# Minibinder design review: a Christensenella carboxysome shell protein

The target was a major carboxysome shell protein 1A family protein from Christensenella.

Target sequence: MAKKKETIGTGKARTSAAGQKKMPRVQKKDALGIVECRGITAAIEAADSMVKTANVEVIGSQKIGNALIYTAVIGEVDAVREAVKAGSETAQRLGELYAAHVMTRPDDTIFEIIEIISR

Starting minibinder: MSEEEIDRAARRIADEVLAENREELLRALRSEEAFKRRVRAMFRQIERKARRRLPPGDDQDRVIFRAGIAVNEYARALFDRAHQ

Folding the sequences together gives this model.
């Protein structure tokens, strides 16, 4: 039996997640949720609501252009959908929600479009 | 611009860029590295189209961002299906 009581690791845990890198990492099976907000307060509160509502990880919150701010989360698709719903409701109440997106098949190059906009 | 106008402009640009890159994107599915290079090229095409059509400002930025989301998700789904 290959699965005996020996310690079976689940693979590569990302122990450096606290490092806060510029390029977020997205796993193959992760969905990506994005909440676009007009103001920073709404973006922060949306992020808080998302992580409190579902098992998701915030991977970035960044200002783009004049006042567009996004908050992004990753996780299982159902969790991401729940999180985005909660986060967008919060953003709408506190500040101004522009839009919300759930990408069931994201590629991490998506964050490079932000660099194009910002220059 | 209204949300509807931004969505329409973004969809139009995304559709154009995907059509113009159809063959190159299909070839790029051979490896993850080639795929990401092609997606980045499409992002630059999105930028060029948007900057020609819209004045600098929030509306332009929102159109570029949404077109990028659409292109990224479509291309990644295509890549994943080719590698199942």
């Amino acid at each position: 039996m290959a699965k005996k009581k020996e310690t079976i690791g689940t693979g590569k845990a990302r122990t450096s997640a606290a490092g806060q890198k510029k390029m977020p990492r997205v796993q193959k099976k992760d969905a990506l949720g994005i909440v676009e907000c007009r103001g920073i307060t709404a973006a922060i509160e949306a992020a808080d609501s998302m992580v409190k509502t579902a098992n998701v990880e915030v991977i970035g919150s960044q200002k783009i252009g004049n006042a567009l701010i996004y908050t992004a989360v990753i996780g299982e698709v159902d969790a991401v959908r729940e999180a985005v719903k909660a986060g967008s409701e919060t953003a709408q109440r506190l500040g101004e929600l522009y839009a919300a997106h759930v990408m069931t098949r994201p590629d991490d190059t998506i964050f490079e479009i932000i660099e194009i906009i910002s220059r | 611009m209204s949300e509807e106008e931004i969505d329409r402009a973004a969809r139009r640009i995304a559709d154009e860029v995907l059509a113009e890159n159809r063959e190159e994107l299909l070839r790029a599915l051979r490896s993850e590295e080639a795929f990401k290079r092609r997606v980045r090229a499409m992002f630059r095409q999105i930028e060029r189209k948007a900057r020609r059509r819209l004045p600098p400002g929030d509306d332009q930025d929102r159109v570029i961002f949404r077109a990028g989301i659409a292109v990224n998700e479509y291309a990644r789904a295509l890549f994943d299906r080719a590698h199942q």

All structures and binding effects here were predicted rather than measured, and may be mistaken.

## 1. N72R

N72R improved predicted affinity over the starting design and was carried forward. On the binder's third helix, N72 had packed against target M103, D107 and I110, hydrogen bonding to T109 and the D107 backbone. Arginine kept the I110 contact, hydrogen bonded to the R105 backbone and formed a salt bridge with D107. Its reach and positive charge probably suited this acidic spot on the target loop.

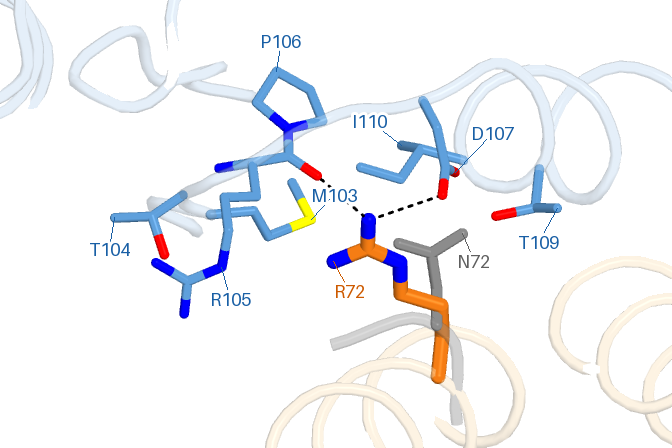
N72R near target R105, D107 and I110, with the old side chain gray, the new one orange and target residues blue. In every panel, a dashed line is a polar contact in that particular model; only those that persist from model to model count as bonds in the text.

## 2. D61F+F65V

The modelled effect of D61F+F65V was a large reduction in binding relative to the best design so far. On the third helix, F61 traded a salt bridge with target K3 for packing against target I64 and L68. F65 had lain against target I34, Y70, H101, I113, I114 and I117, whereas valine reached only Y70 and I117. Underfilling this hydrophobic patch was the likely cost, although the mutations were not separated.

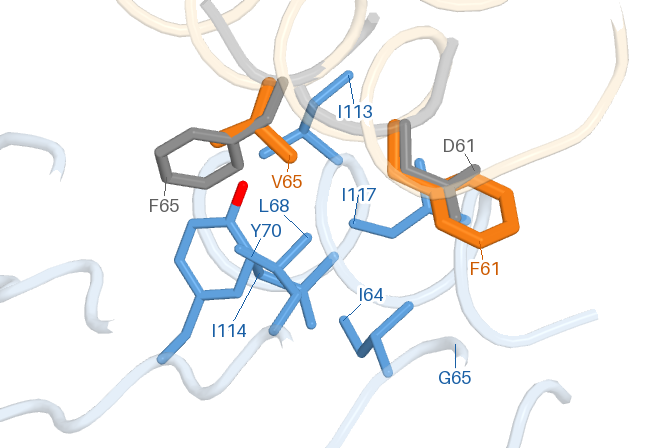
D61F+F65V with target I64, L68, Y70, I113, I114 and I117.

## 3. K36R

With K36R, the binder was predicted to bind far less strongly. K36, on the second helix, had packed against target D107 and T109 and formed a salt bridge with D108. The arginine candidate could not be placed reliably on the target, so contacts offered no explanation. Keeping the positive charge was apparently not enough.

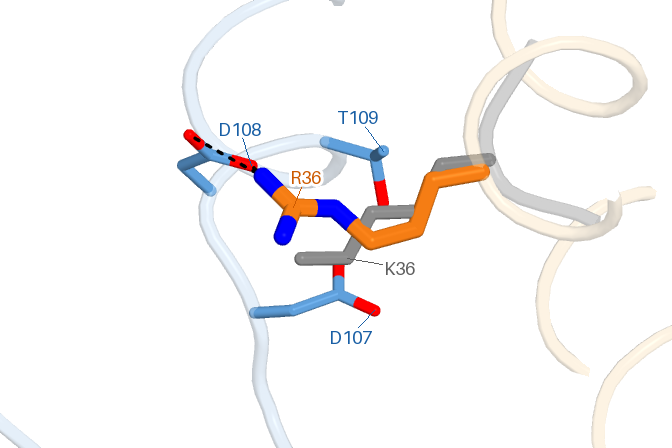
K36R beside target D107, D108 and T109.

## 4. R51Y+D61L

Introducing R51Y+D61L left predicted affinity about unchanged, and the pair was not kept. On the second helix, tyrosine lost R51's hydrogen bond to the target I116 backbone, but also removed a positive charge near target K3. Leucine gave up the K3 salt bridge and added packing against target I64. Gains and losses may have cancelled.

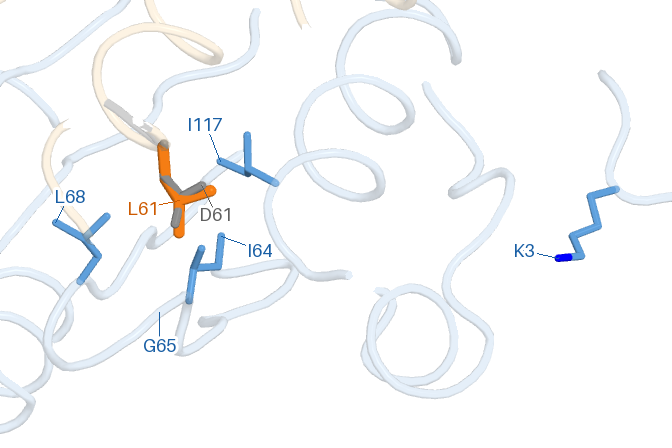
D61L near target K3, I64, L68 and I117.

## 5. D61P

D61P boosted predicted binding and joined N72R in the best design so far. Proline lost the salt bridge to target K3, kept the I117 contact and added target I64 and L68. Binder D58 gained a hydrogen bond to the target N66 backbone, and binder E47 a salt bridge with R119.

A nonpolar ring plausibly suited this hydrophobic surface, and proline is often comfortable near the start of a helix. F61 and L61 had brought similar contacts, but their companion mutations prevented a direct comparison.

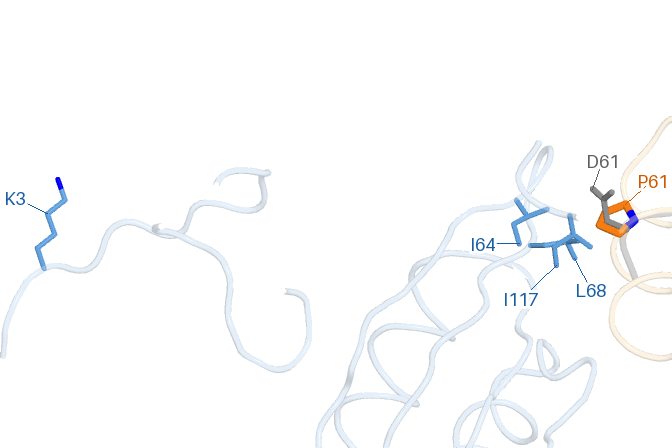
D61P with target K3, I64, L68 and I117.

## 6. A77G

For A77G, computed affinity showed no real departure from the best design so far, and alanine stayed. Neither residue made lasting contact with the target from this third-helix position, so losing the methyl group probably mattered little.

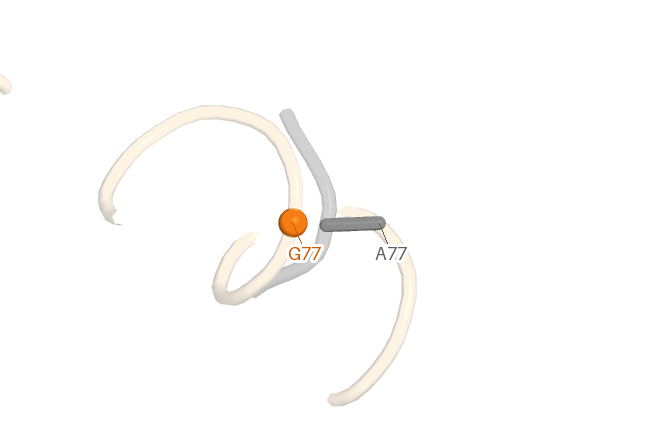
A77G, with no target residue close enough to draw.

## 7. E32L+K36R

Under E32L+K36R, modelled target engagement fell sharply. Leucine removed a second-helix negative charge near target D107 but made no stable contact itself. R36 formed a salt bridge with D107 in place of lysine's with D108, while binder R76 lost its own bridge to D107. The arginines may have competed. Since K36R had also fared badly alone, it was the likelier cause.

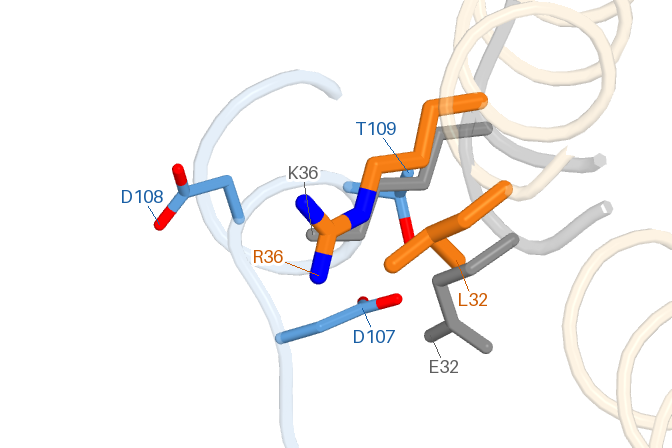
E32L+K36R beside target D107, D108 and T109.

## 8. I69H

A binder carrying I69H was expected to bind much more weakly. Both residues packed against target M103 from the third helix, but with histidine, binder F65 lost target I114 and binder E73 lost M103. A flat, polar ring may have fitted poorly against methionine and disturbed its neighbors.

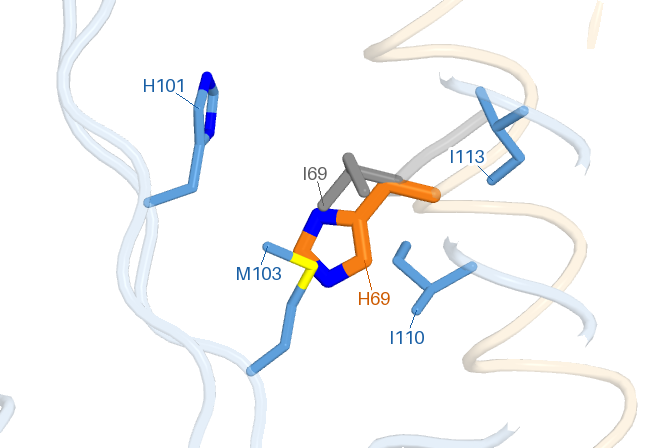
I69H near target H101, M103, I110 and I113.

## 9. K36A+R66E

Introducing K36A+R66E greatly decreased predicted affinity. Alanine lost the contacts with target D107 and D108 and only grazed T109. On the third helix, R66 had formed a salt bridge with target E36, and glutamate put a like charge there instead. Each mutation removed a positive partner for an acidic target residue, so either could have contributed.

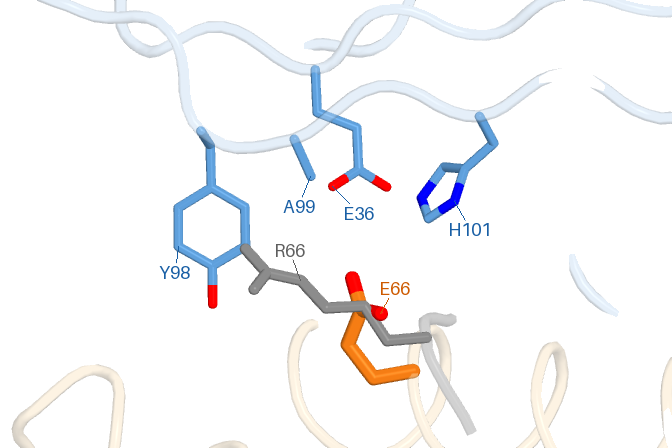
R66E with target E36, Y98, A99 and H101.

## 10. R22E

R22E left predicted binding essentially as it was and was not kept. This first-helix position had no persistent target contact with either side chain, which probably explained why reversing its charge was tolerated.

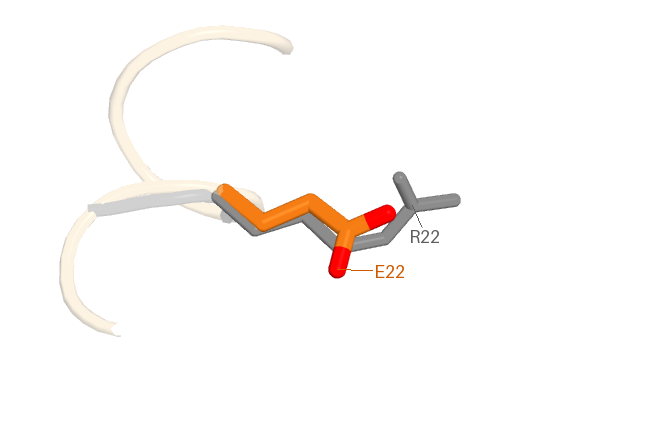
R22E, with no target residue within drawing range.

## 11. R62K+D80I

R62K+D80I brought a steep decline in computed affinity. Both positions lay on the third helix. R62 had formed a salt bridge with target E36 and packed against L68 and Y98, while D80 had paired with target R105. Lysine lacks arginine's broad, flat head, and isoleucine cannot form a salt bridge. No dependable complex was predicted, however, leaving each mutation's share unknown.

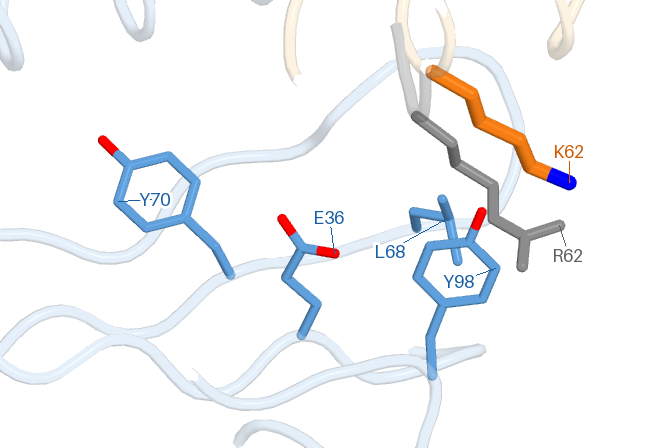
R62K near target E36, L68, Y70 and Y98.

## 12. P61G+I64G

With P61G+I64G, modelled engagement was far below that of the best design so far. Binder P61 had covered target I64, L68 and I117, and the binder's own I64 had packed against target I113 and I117. The candidate's placement was too uncertain to assign contacts. The glycines probably both removed hydrophobic packing and loosened the start of the third helix.

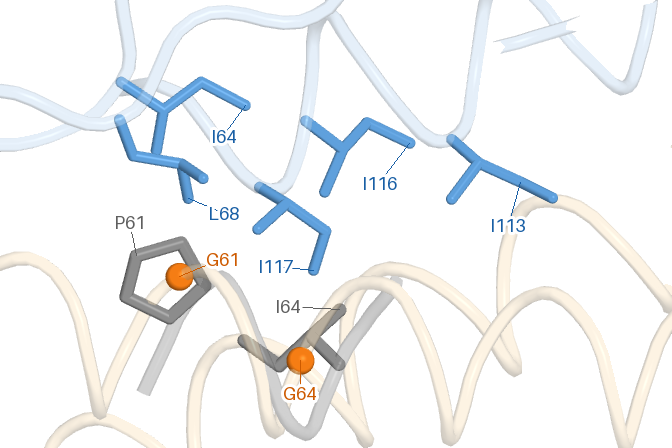
P61G+I64G with target I64, L68, I113, I116 and I117.

## 13. A50T+R72Y

Given A50T+R72Y, the binder was predicted to bind more strongly, and both mutations were carried forward. Position 50, on the second helix, made no sustained target contact before or after. Tyrosine gave up the salt bridge with target D107 but packed against M103, R105, P106, D107 and I110, hydrogen bonding to the backbones of R105 and D107.

An aromatic ring with a polar tip plausibly matched this loop's mix of nonpolar surface and exposed backbone. The contacts pointed to Y72, but a contribution from T50 could not be excluded.

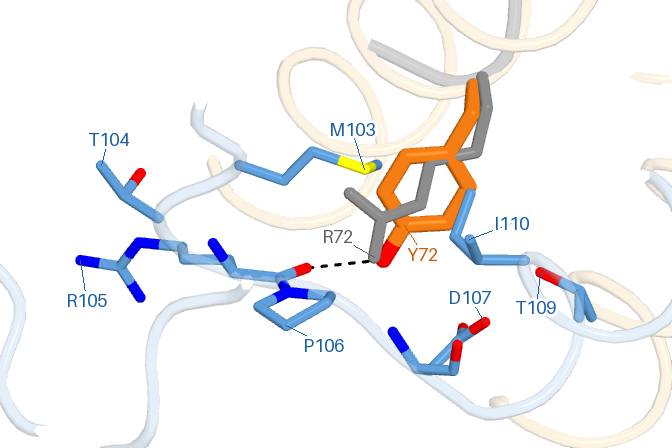
R72Y against target M103, R105, P106, D107 and I110.

## 14. K36N+F65Q

Introducing K36N+F65Q lowered predicted affinity by a wide margin, and no trustworthy arrangement of the complex emerged. Asparagine removed the charge that had paired with target D108. Glutamine replaced the ring that had covered target I34, Y70, I113, I114 and I117 with a polar amide. Either change could have been costly.

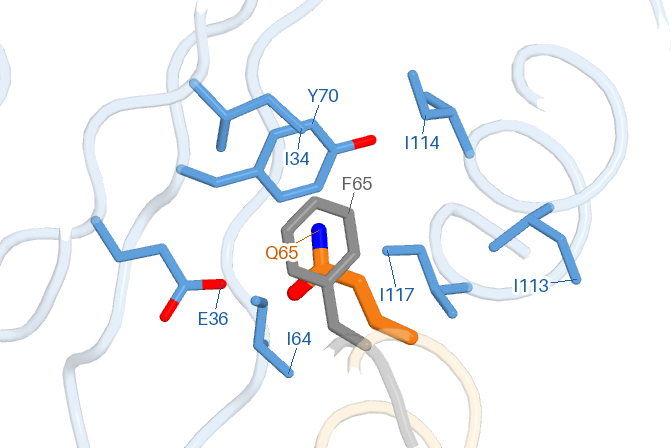
F65Q near target I34, Y70, I113, I114 and I117.

## 15. R51E

R51E reduced predicted binding. Glutamate could not donate arginine's hydrogen bond to the target I116 backbone and found no other partner. Binder R40 also lost its salt bridge with target D108. The missing hydrogen bond may have mattered, though Y51 had lacked it without a net penalty when D61L was present.

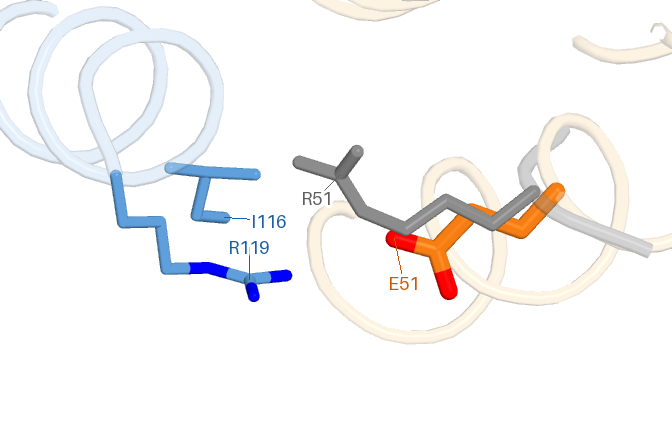
R51E beside target I116 and R119.

## 16. I64A

For binder I64A, computed affinity dropped far below the best design so far. Isoleucine had packed against target I113 and I117, which alanine scarcely reached. Salt bridges from binder R40 to target D108 and from binder E47 to target R119 also disappeared. The smaller side chain probably left a gap against the target helix, consistent with the earlier glycine candidate.

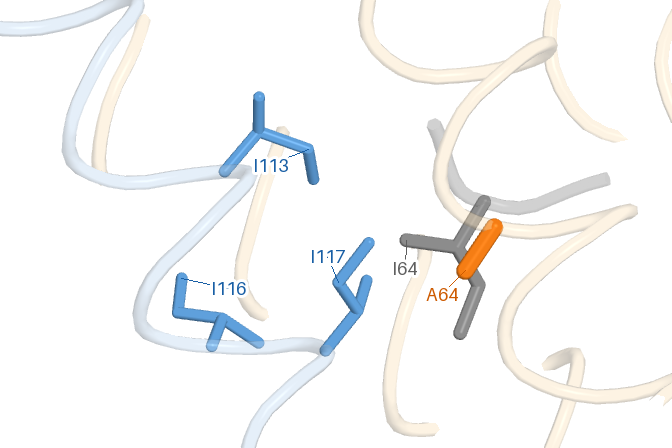
Binder I64A with target I113, I116 and I117.

## The best design

Candidate 13 was the best overall, carrying A50T+D61P+N72Y relative to the start. It was predicted to bind far better than the starting design, and its interface was modelled with confidence.

Final sequence: MSEEEIDRAARRIADEVLAENREELLRALRSEEAFKRRVRAMFRQIERKTRRRLPPGDDQPRVIFRAGIAVYEYARALFDRAHQ

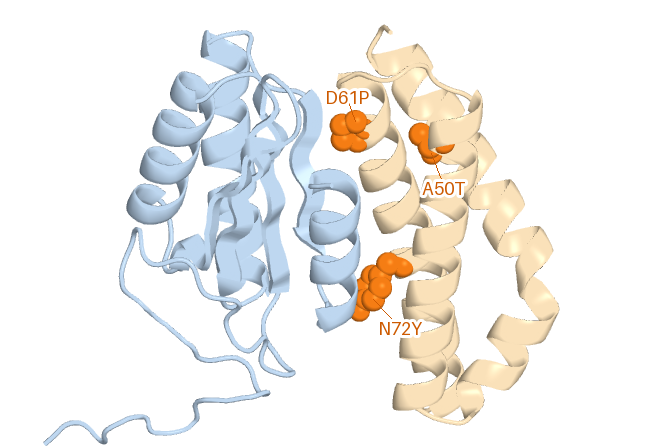
The final complex, with the target pale blue, the binder pale orange and side chains that differ from the start as orange spheres.

## What the predictions favored

The predictions favored hydrophobic coverage of the target helix bearing I113, I114 and I117 and the neighboring strands. That meant isoleucine-sized bulk at binder position 64, proline at 61 and a nonpolar side chain at 69, facing target M103. A large aromatic residue at 65 also appeared important, although it was only changed alongside other mutations.

Against the target loop from R105 to D107, they favored a long side chain at binder position 72 that could hydrogen bond to the backbone. Arginine outperformed asparagine, and tyrosine, tested together with T50, did better still.

Around this core, they favored matched charges, most clearly binder K36 opposite target D108. The best design also paired binder R62 and R66 with target E36 and binder D80 with target R105, though these were never tested singly, and kept binder R51 at the target I116 backbone.

The changes to avoid were shrinking the hydrophobic core, making it polar, placing glutamate at binder position 51 or probably 66, and replacing K36, even with arginine. Mutations at binder positions 22 and 77, which lacked stable target contacts, offered no predicted gain.